# Fitting a nanobody to a deazaflavin-dependent oxidoreductase

How do you cover a surface where exposed hydrophobic side chains sit among arginines, acidic residues and backbone groups that need hydrogen bonds? That is the problem posed by this site on an Actinomycetes deazaflavin-dependent oxidoreductase of the nitroreductase family. All structures and binding effects here are computed predictions, not experimental findings.

Target: MNLLQRAARLVNTVVSPLARSGRLGPMTEIGYVGRRSGREVRLPVAFLPEGDGGVIRVELPDRKTWWRNFTGEGAPLWVRVAGADRPGHGVAVRDGRQVRVDVRFG

Starting nanobody: DVQLVESGGGLVQPGGSLRLSCAASGFTSGIIVMSWFRQAPGKEREFIGAIYVRNGSTYYADSEKGRFTISRDNSKNTLYLQMNSLRPEDTAVYYCAARVLLRGLGGRIRKYWGQGTLVTVSS

Backbone model:
Amino acid sequence: MNLLQRAARLVNTVVSPLARSGRLGPMTEIGYVGRRSGREVRLPVAFLPEGDGGVIRVELPDRKTWWRNFTGEGAPLWVRVAGADRPGHGVAVRDGRQVRVDVRFG
Amino acid sequence: DVQLVESGGGLVQPGGSLRLSCAASGFTSGIIVMSWFRQAPGKEREFIGAIYVRNGSTYYADSEKGRFTISRDNSKNTLYLQMNSLRPEDTAVYYCAARVLLRGLGGRIRKYWGQGTLVTVSS
């Protein structure tokens, strides 16, 4: 990855509009099993806890495919919380041009 | 931890049906996902499908043609694979897998495999 690509990534993470206003949760890791492939996927996300679950905001959703695992009725996942994997259920929701994954633990 | 034991494999004629079982024992309350895979001679292991324990939803590989059905009996912690209209190319070792949340410091999801059960489809 060249220097310009690194700079662009840093600007995107730092300058995300309104992310600094508290809409961006702590960075953590999630995991899930692909609904069609059976492969385990793990990736970092911004997770905002709320009640019995939380919200993952999907950055650049049209460039990513992972959130499609959670469309329709959704699918199981686990979120790394306080040093432990916490299982839950995620449902992808499109809100305008944004996509979020709503997570309920348990 | 968790142990998985497959059963129900054997010799079956083309066009026949077979029901495989996978009995789970040990720390079964931590099981989140159970899956079926198979490996034919000389081929890579192939995903068949999975069932999510919490809500019973099932998912199948794109290559699956609707001849196989996954189900689970919660009271017995047993995963099933119903195979219909069997063909010689279905000959393989069939494996059960589970993803389990292990409790304790640094609790992690861990994958467990059964030893497999052989299915031979031949006239």

Numbering runs sequentially along each chain, without an antibody scheme. Each design is made from the running best, initially the starting nanobody.

## CDR2 and CDR3 against the target's strands

The first design mutates lysine 111 to leucine in CDR3. The predicted interface becomes neither stronger nor weaker. Neither side chain holds a steady contact. Elsewhere, binder Ile32 picks up target Trp78, while binder Phe47 lets go of target Arg36.

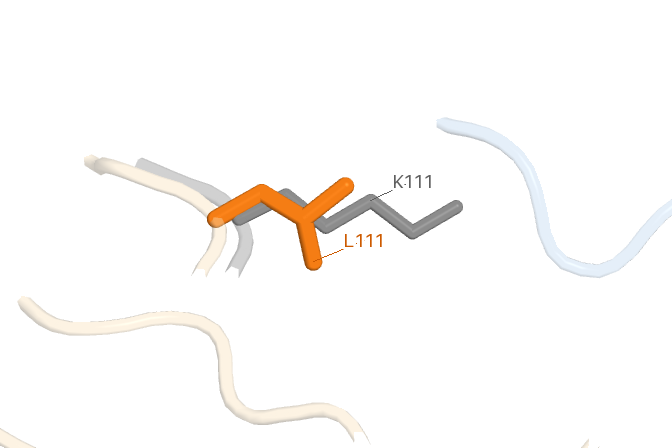
Lysine 111 (gray) to leucine (orange), with no target residue close enough to appear in the blue used for the target. In every panel, a dashed line is a polar contact in that particular model; the description keeps to bonds found in a majority of the models.

Relative to the running best, tyrosine 52 to isoleucine in CDR2 makes the predicted interaction much weaker. The tyrosine rests on target Pro76 and hydrogen bonds to the backbone of target Val33, whereas the variant cannot be placed reliably. Isoleucine lacks both ring and hydroxyl, which probably explains the loss.

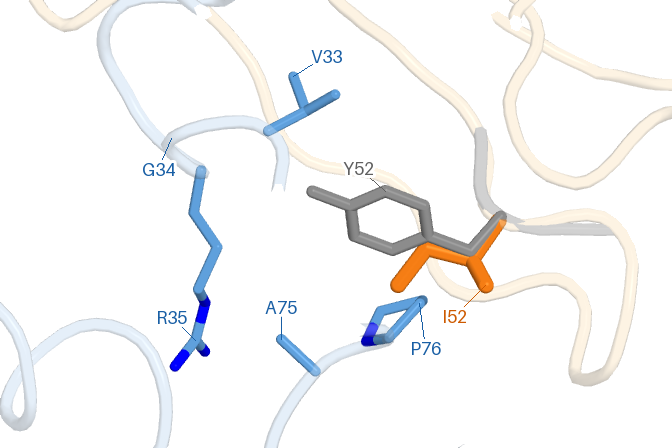
Tyrosine 52 to isoleucine, overlaid on the earlier pose near target Val33 and Pro76.

So here's the deal with leucine 101 to arginine, glycine 107 to histidine and arginine 108 to glutamate: this CDR3 variant is predicted to bind far worse. No dependable pose emerges. Originally, Leu101 covers target Asp85 and Pro87, Gly107 bonds through its backbone to target Arg80 and Asp85, and Arg108 lies against that same arginine. Relieving the like-charge pairing sounds attractive, but its effect cannot be separated here.

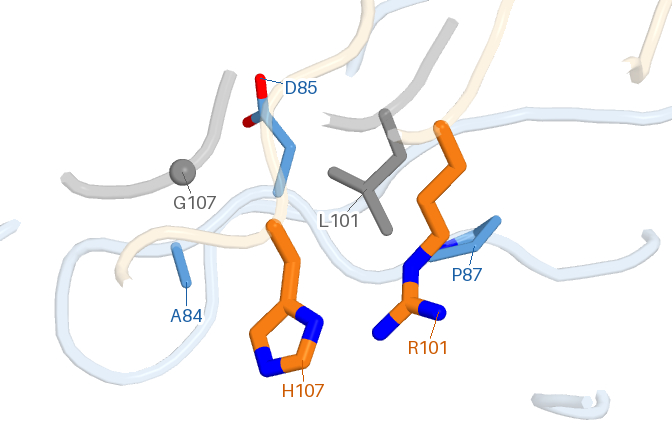
Glycine 107 to histidine and leucine 101 to arginine, near target Ala84, Asp85 and Pro87.

With arginine 108 to proline alone, modelled binding is much weaker than in the running best. The contact with target Arg80 gives way to an uncertain pose. Proline may distort the loop between binder Gly107 and Ile109, whose backbones both bond to target Asp85.

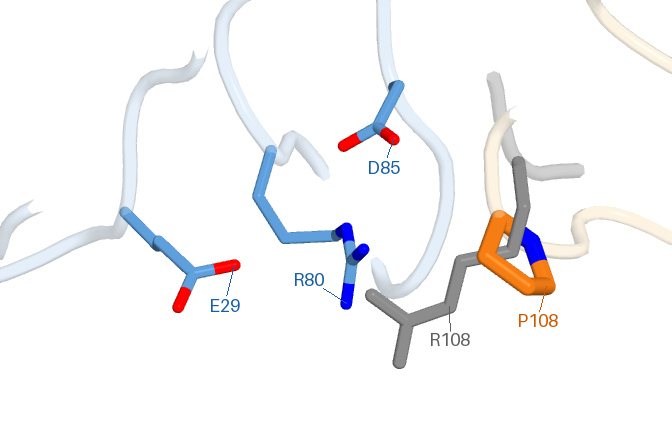
Arginine 108 to proline, near target Glu29, Arg80 and Asp85.

Once we mutate valine 53 to serine, arginine 99 to histidine and isoleucine 109 to leucine, binding is expected to stay level. Position 53 in CDR2 has no steady contact either way. In CDR3, His99 keeps target Val33 but gives up arginine's Trp78 contact and Glu40 salt bridge. Leu109 touches both of those target residues but loses Asp85, and binder Ile32 gains Trp78, so the trades may cancel.

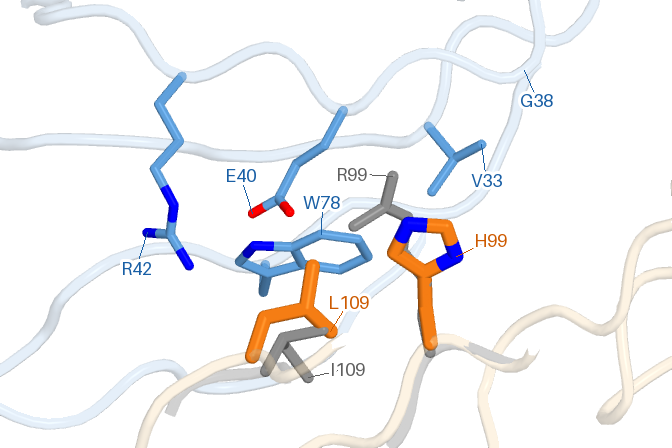
Arginine 99 to histidine and isoleucine 109 to leucine near target Glu40 and Trp78, with the old binder overlaid on the new pose.

Under tyrosine 52 to leucine, arginine 99 to leucine and glycine 107 to histidine, the predicted interface becomes far weaker. The tyrosine hydroxyl and the charge that pairs with target Glu40 both disappear, and no clear pose remains. Losing Tyr52 could suffice, but this design doesn't isolate it.

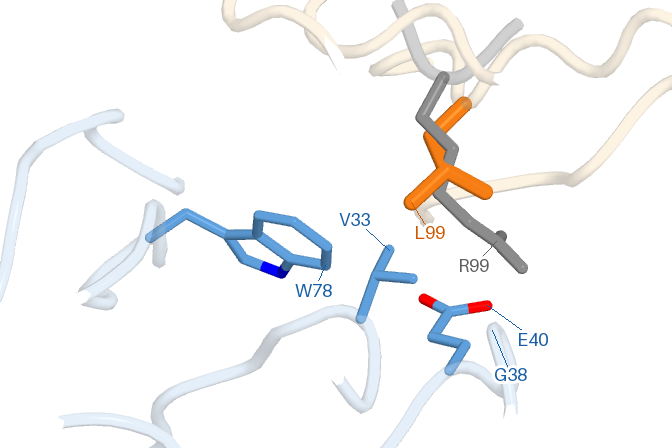
Arginine 99 to leucine, near target Val33, Glu40 and Trp78.

Combining tyrosine 52 to tryptophan, tyrosine 59 to phenylalanine and arginine 108 to methionine makes the computed interaction much weaker. In CDR2, Tyr59 lies on target Arg35 and bonds to the Gly74 backbone, a bond phenylalanine's side chain cannot make. The pose is unresolved, so keeping both positions aromatic is apparently insufficient here.

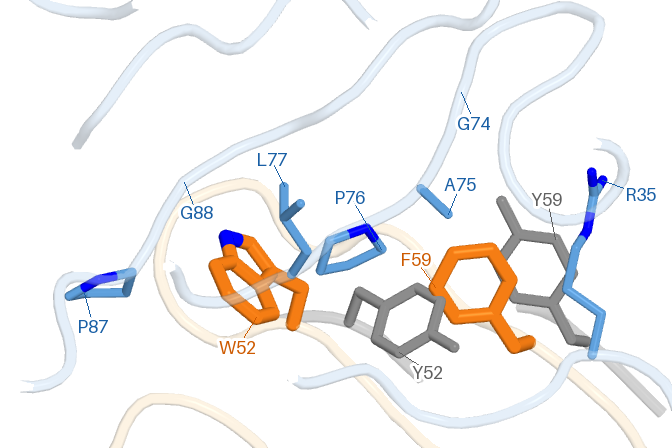
Tyrosine 52 to tryptophan and tyrosine 59 to phenylalanine, near target Arg35, Gly74 and Pro76.

As for tyrosine 52 to isoleucine, tyrosine 59 to lysine and isoleucine 109 to tyrosine, the variant is predicted to bind far worse. It has no settled placement. It repeats the damaging mutation at 52, removes the other CDR2 ring and may crowd target Trp78.

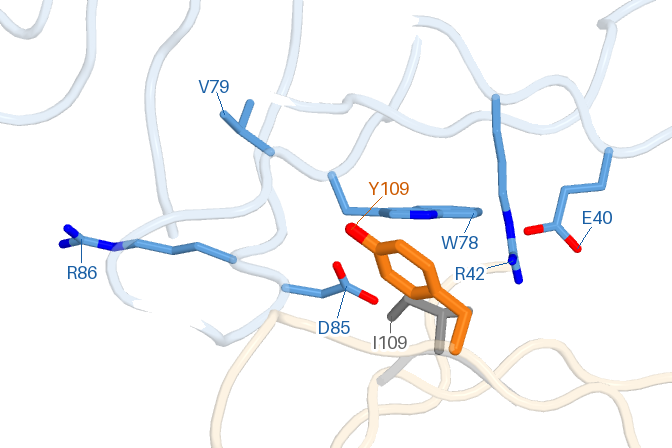
Isoleucine 109 to tyrosine, overlaid on the earlier pose near target Arg42, Trp78 and Asp85.

## Around target Trp78 and Val33

In the isoleucine 32 to leucine variant, predicted binding is about as strong as in the running best. Either CDR1 side chain rests against target Pro87, suggesting that this hydrophobic contact tolerates different branching. The starting nanobody remains the running best.

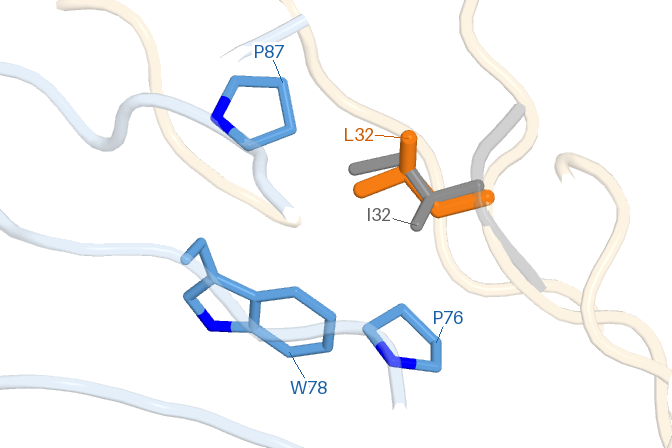
Isoleucine 32 to leucine, near target Pro76, Trp78 and Pro87.

With isoleucine 109 to valine, binding is expected to increase. Valine keeps the packing against target Trp78 and Asp85 and the backbone bond to Asp85, and its backbone now also bonds to target Arg42. Trimming a methyl group plausibly lets the loop seat better. This becomes the running best.

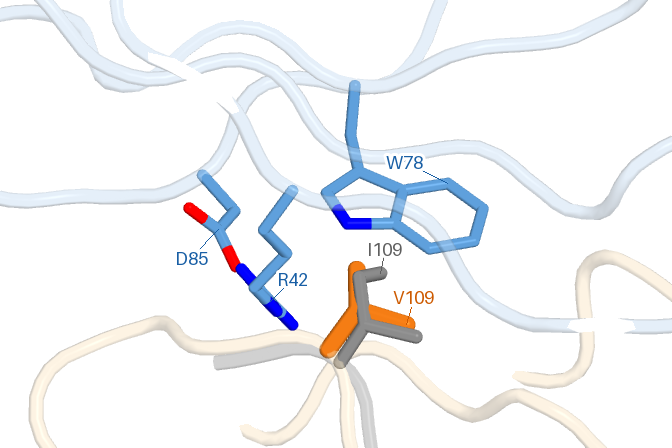
Isoleucine 109 to valine, near target Arg42, Trp78 and Asp85.

Under glycine 30 to serine, arginine 110 to lysine and lysine 111 to leucine, predicted interface strength hardly changes. None of these CDR1 and CDR3 positions steadily engages the target beforehand, and afterwards Leu111 only grazes target Glu40.

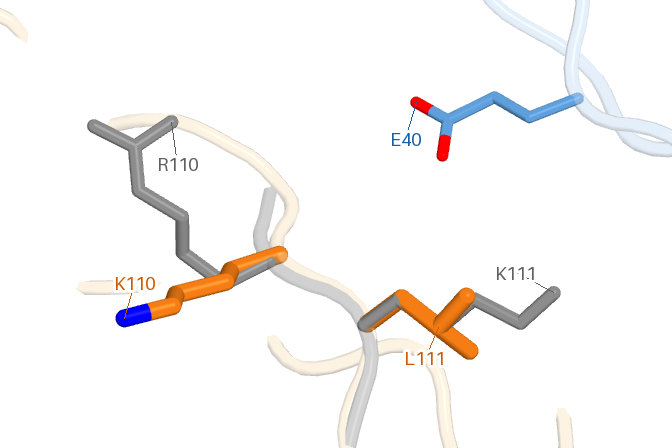
Lysine 111 to leucine and arginine 110 to lysine near target Glu40, with the old binder overlaid on the new pose.

Relative to the running best, arginine 54 to serine, arginine 99 to leucine and glycine 104 to serine make the predicted interaction weaker. Ser54 in CDR2 loses arginine's hydrogen bond to the backbone of target Gly106. Leu99 retains target Val33 and Trp78 but forfeits the Glu40 salt bridge, while binder position 104 stays out of contact. The polar losses may outweigh removing a like charge near target Arg104.

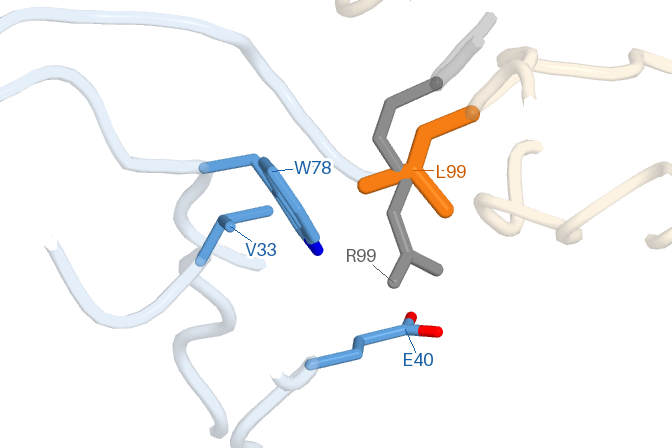
Arginine 99 to leucine, near target Val33, Glu40 and Trp78.

Here's the deal with arginine 99 to leucine, leucine 105 to glutamate and lysine 111 to leucine: the variant is predicted to bind far better. The pose shifts. Leu99 keeps only target Trp78, Leu111 takes over target Val33, and position 105 still has no steady partner. Binder Phe47 leaves target residues 36 to 38, while binder Val33, Phe37 and Glu44 gain target Pro76, Val33 and Ser37, respectively.

Neither leucine has featured in an improvement without the other, so they may cooperate as a hydrophobic patch, though Glu105 could also contribute. All three mutations join Val109 in the running best.

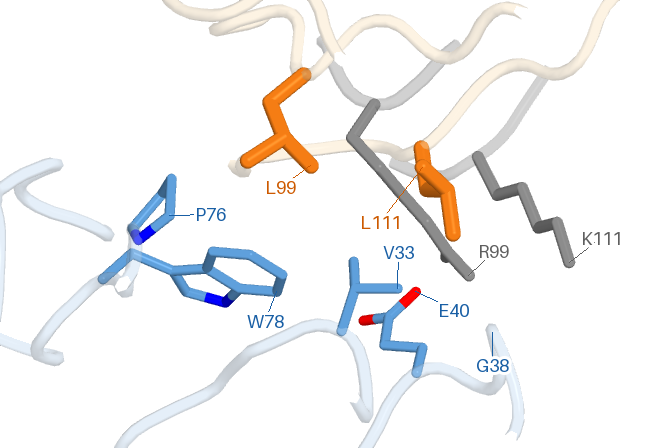
Arginine 99 to leucine and lysine 111 to leucine, near target Val33, Glu40 and Trp78.

In the leucine 99 to isoleucine variant, modelled binding is much weaker. Both isomers touch target Trp78, but binder Gly107 loses its backbone bond to target Arg80. Branching nearer the backbone may disturb CDR3, although the contacts hardly explain so large a drop.

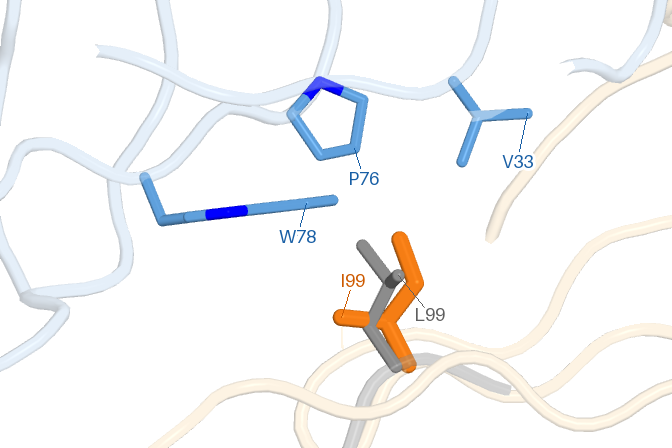
Leucine 99 to isoleucine, near target Val33, Pro76 and Trp78.

## The CDR3 backbone beside target Asp85

Once we mutate valine 109 to leucine, binding is expected to decrease sharply. Valine's fit against target Trp78 and Asp85 gives way to an unreliable pose. Leucine is tolerated in the earlier design containing His99, so the room available probably depends on its neighbours and the pose.

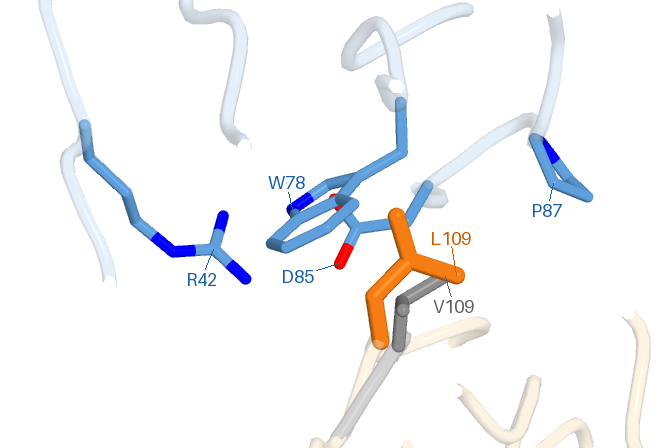
Valine 109 to leucine, overlaid on the earlier pose near target Arg42, Trp78 and Asp85.

Under glycine 107 to lysine, the predicted interface becomes weaker. Lysine keeps the backbone bond to target Asp85 and reaches target Ala84. The bond to target Arg80 passes to binder Gly106, and binder Arg108 gains a salt bridge with target Glu29. These contacts don't explain the decline; perhaps the loop's shape suits glycine.

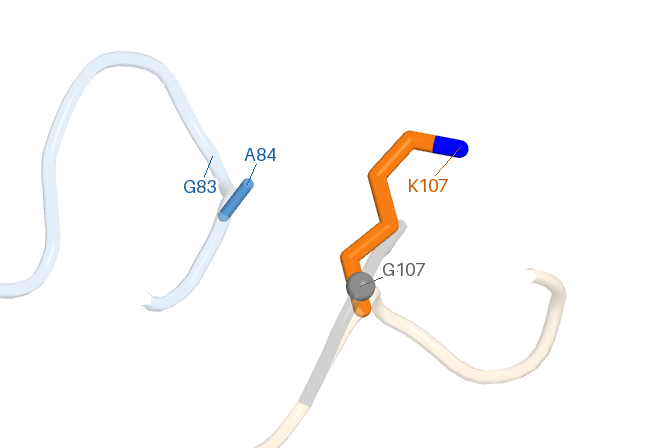
Glycine 107 to lysine, near target Gly83 and Ala84.

Relative to the running best, valine 109 to asparagine makes the computed interaction far weaker. No convincing pose is found. A polar amide is probably a poor substitute for valine's hydrocarbon against the ring of target Trp78.

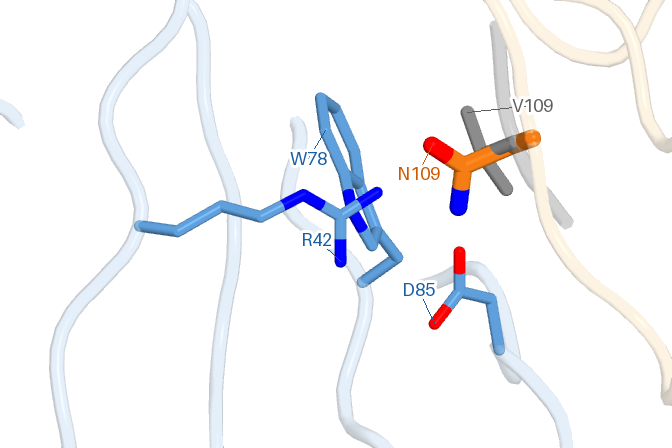
Valine 109 to asparagine, overlaid on the earlier pose near target Arg42, Trp78 and Asp85.

## CDR2 beside target Glu73 and His89

Take tyrosine 59 to glutamate, leucine 101 to proline and valine 109 to leucine: this variant is predicted to bind far worse. In the running best, Tyr59 lies against target Glu73 and His89, and Leu101 only brushes target Asp85 and Pro87. The new pose is uncertain. Glutamate could repel Glu73 and proline could strain CDR3, but Leu109 is already damaging alone.

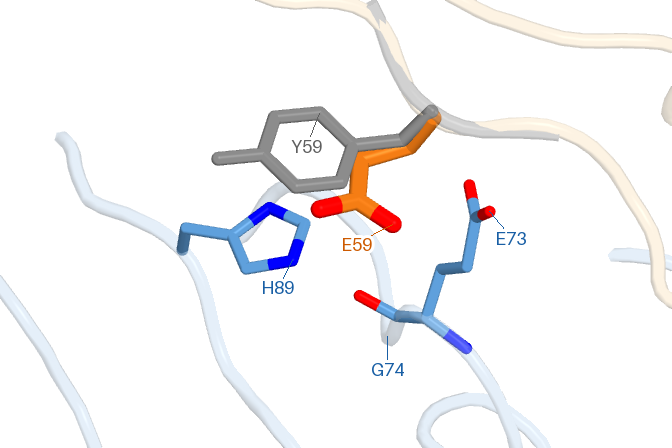
Tyrosine 59 to glutamate, overlaid on the earlier pose near target Glu73 and His89.

With valine 33 to phenylalanine, tyrosine 59 to serine and arginine 108 to glutamate, predicted binding is much weaker than in the running best. Phenylalanine in CDR1 may crowd target Pro76, serine removes the ring beside target His89, and glutamate reverses a charge that skims target Arg80 and Asp85. With no trustworthy pose, the cause stays open.

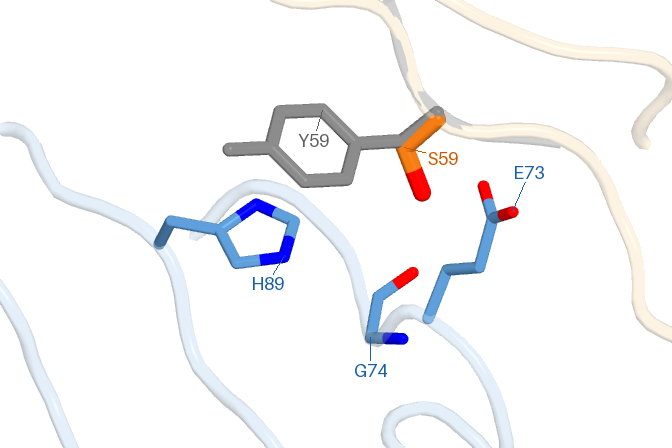
Tyrosine 59 to serine, overlaid on the earlier pose near target Glu73 and His89.

## The interface as a whole

The best design overall carries arginine 99 to leucine, leucine 105 to glutamate, isoleucine 109 to valine and lysine 111 to leucine. It is predicted to bind far better than the start, with moderate confidence in the modelled interface.

Final nanobody: DVQLVESGGGLVQPGGSLRLSCAASGFTSGIIVMSWFRQAPGKEREFIGAIYVRNGSTYYADSEKGRFTISRDNSKNTLYLQMNSLRPEDTAVYYCAALVLLRGEGGRVRLYWGQGTLVTVSS

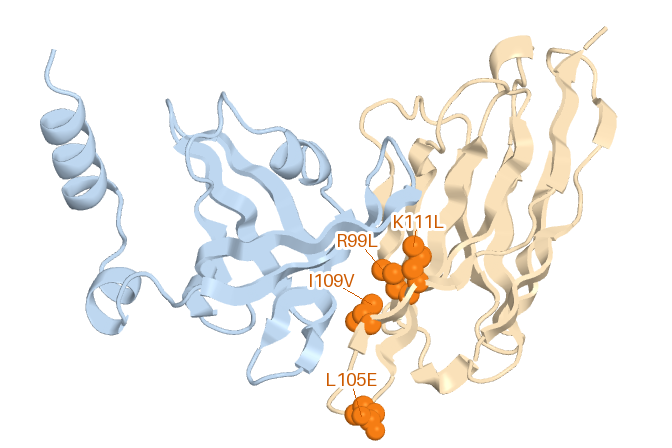
The final complex, with the target pale blue, the binder pale orange and the mutated side chains as orange spheres.

The predictions favor closely fitted aliphatic side chains: binder Leu99 and Val109 on target Trp78, and Leu111 on target Val33, with the leucines introduced together alongside Glu105. They also favor glycine at 107, whose backbone joins that of Val109 in bonding to target Asp85.

Around that core, they support keeping binder Tyr52, which now covers target Pro76 and hydrogen bonds to target Gly88 and His89. Tyr59 also looks worth keeping, although it is never mutated alone. The framework adds backbone bonds to target Arg35, Ser37 and Glu73, plus a salt bridge from binder Glu44 to target Arg39.

On the binder, the predictions disfavor isoleucine at 52 or 99, lysine at 107, proline at 108, and asparagine or, in the final pose, leucine at 109. Near target Trp78, side-chain shape appears to matter as well as hydrophobicity.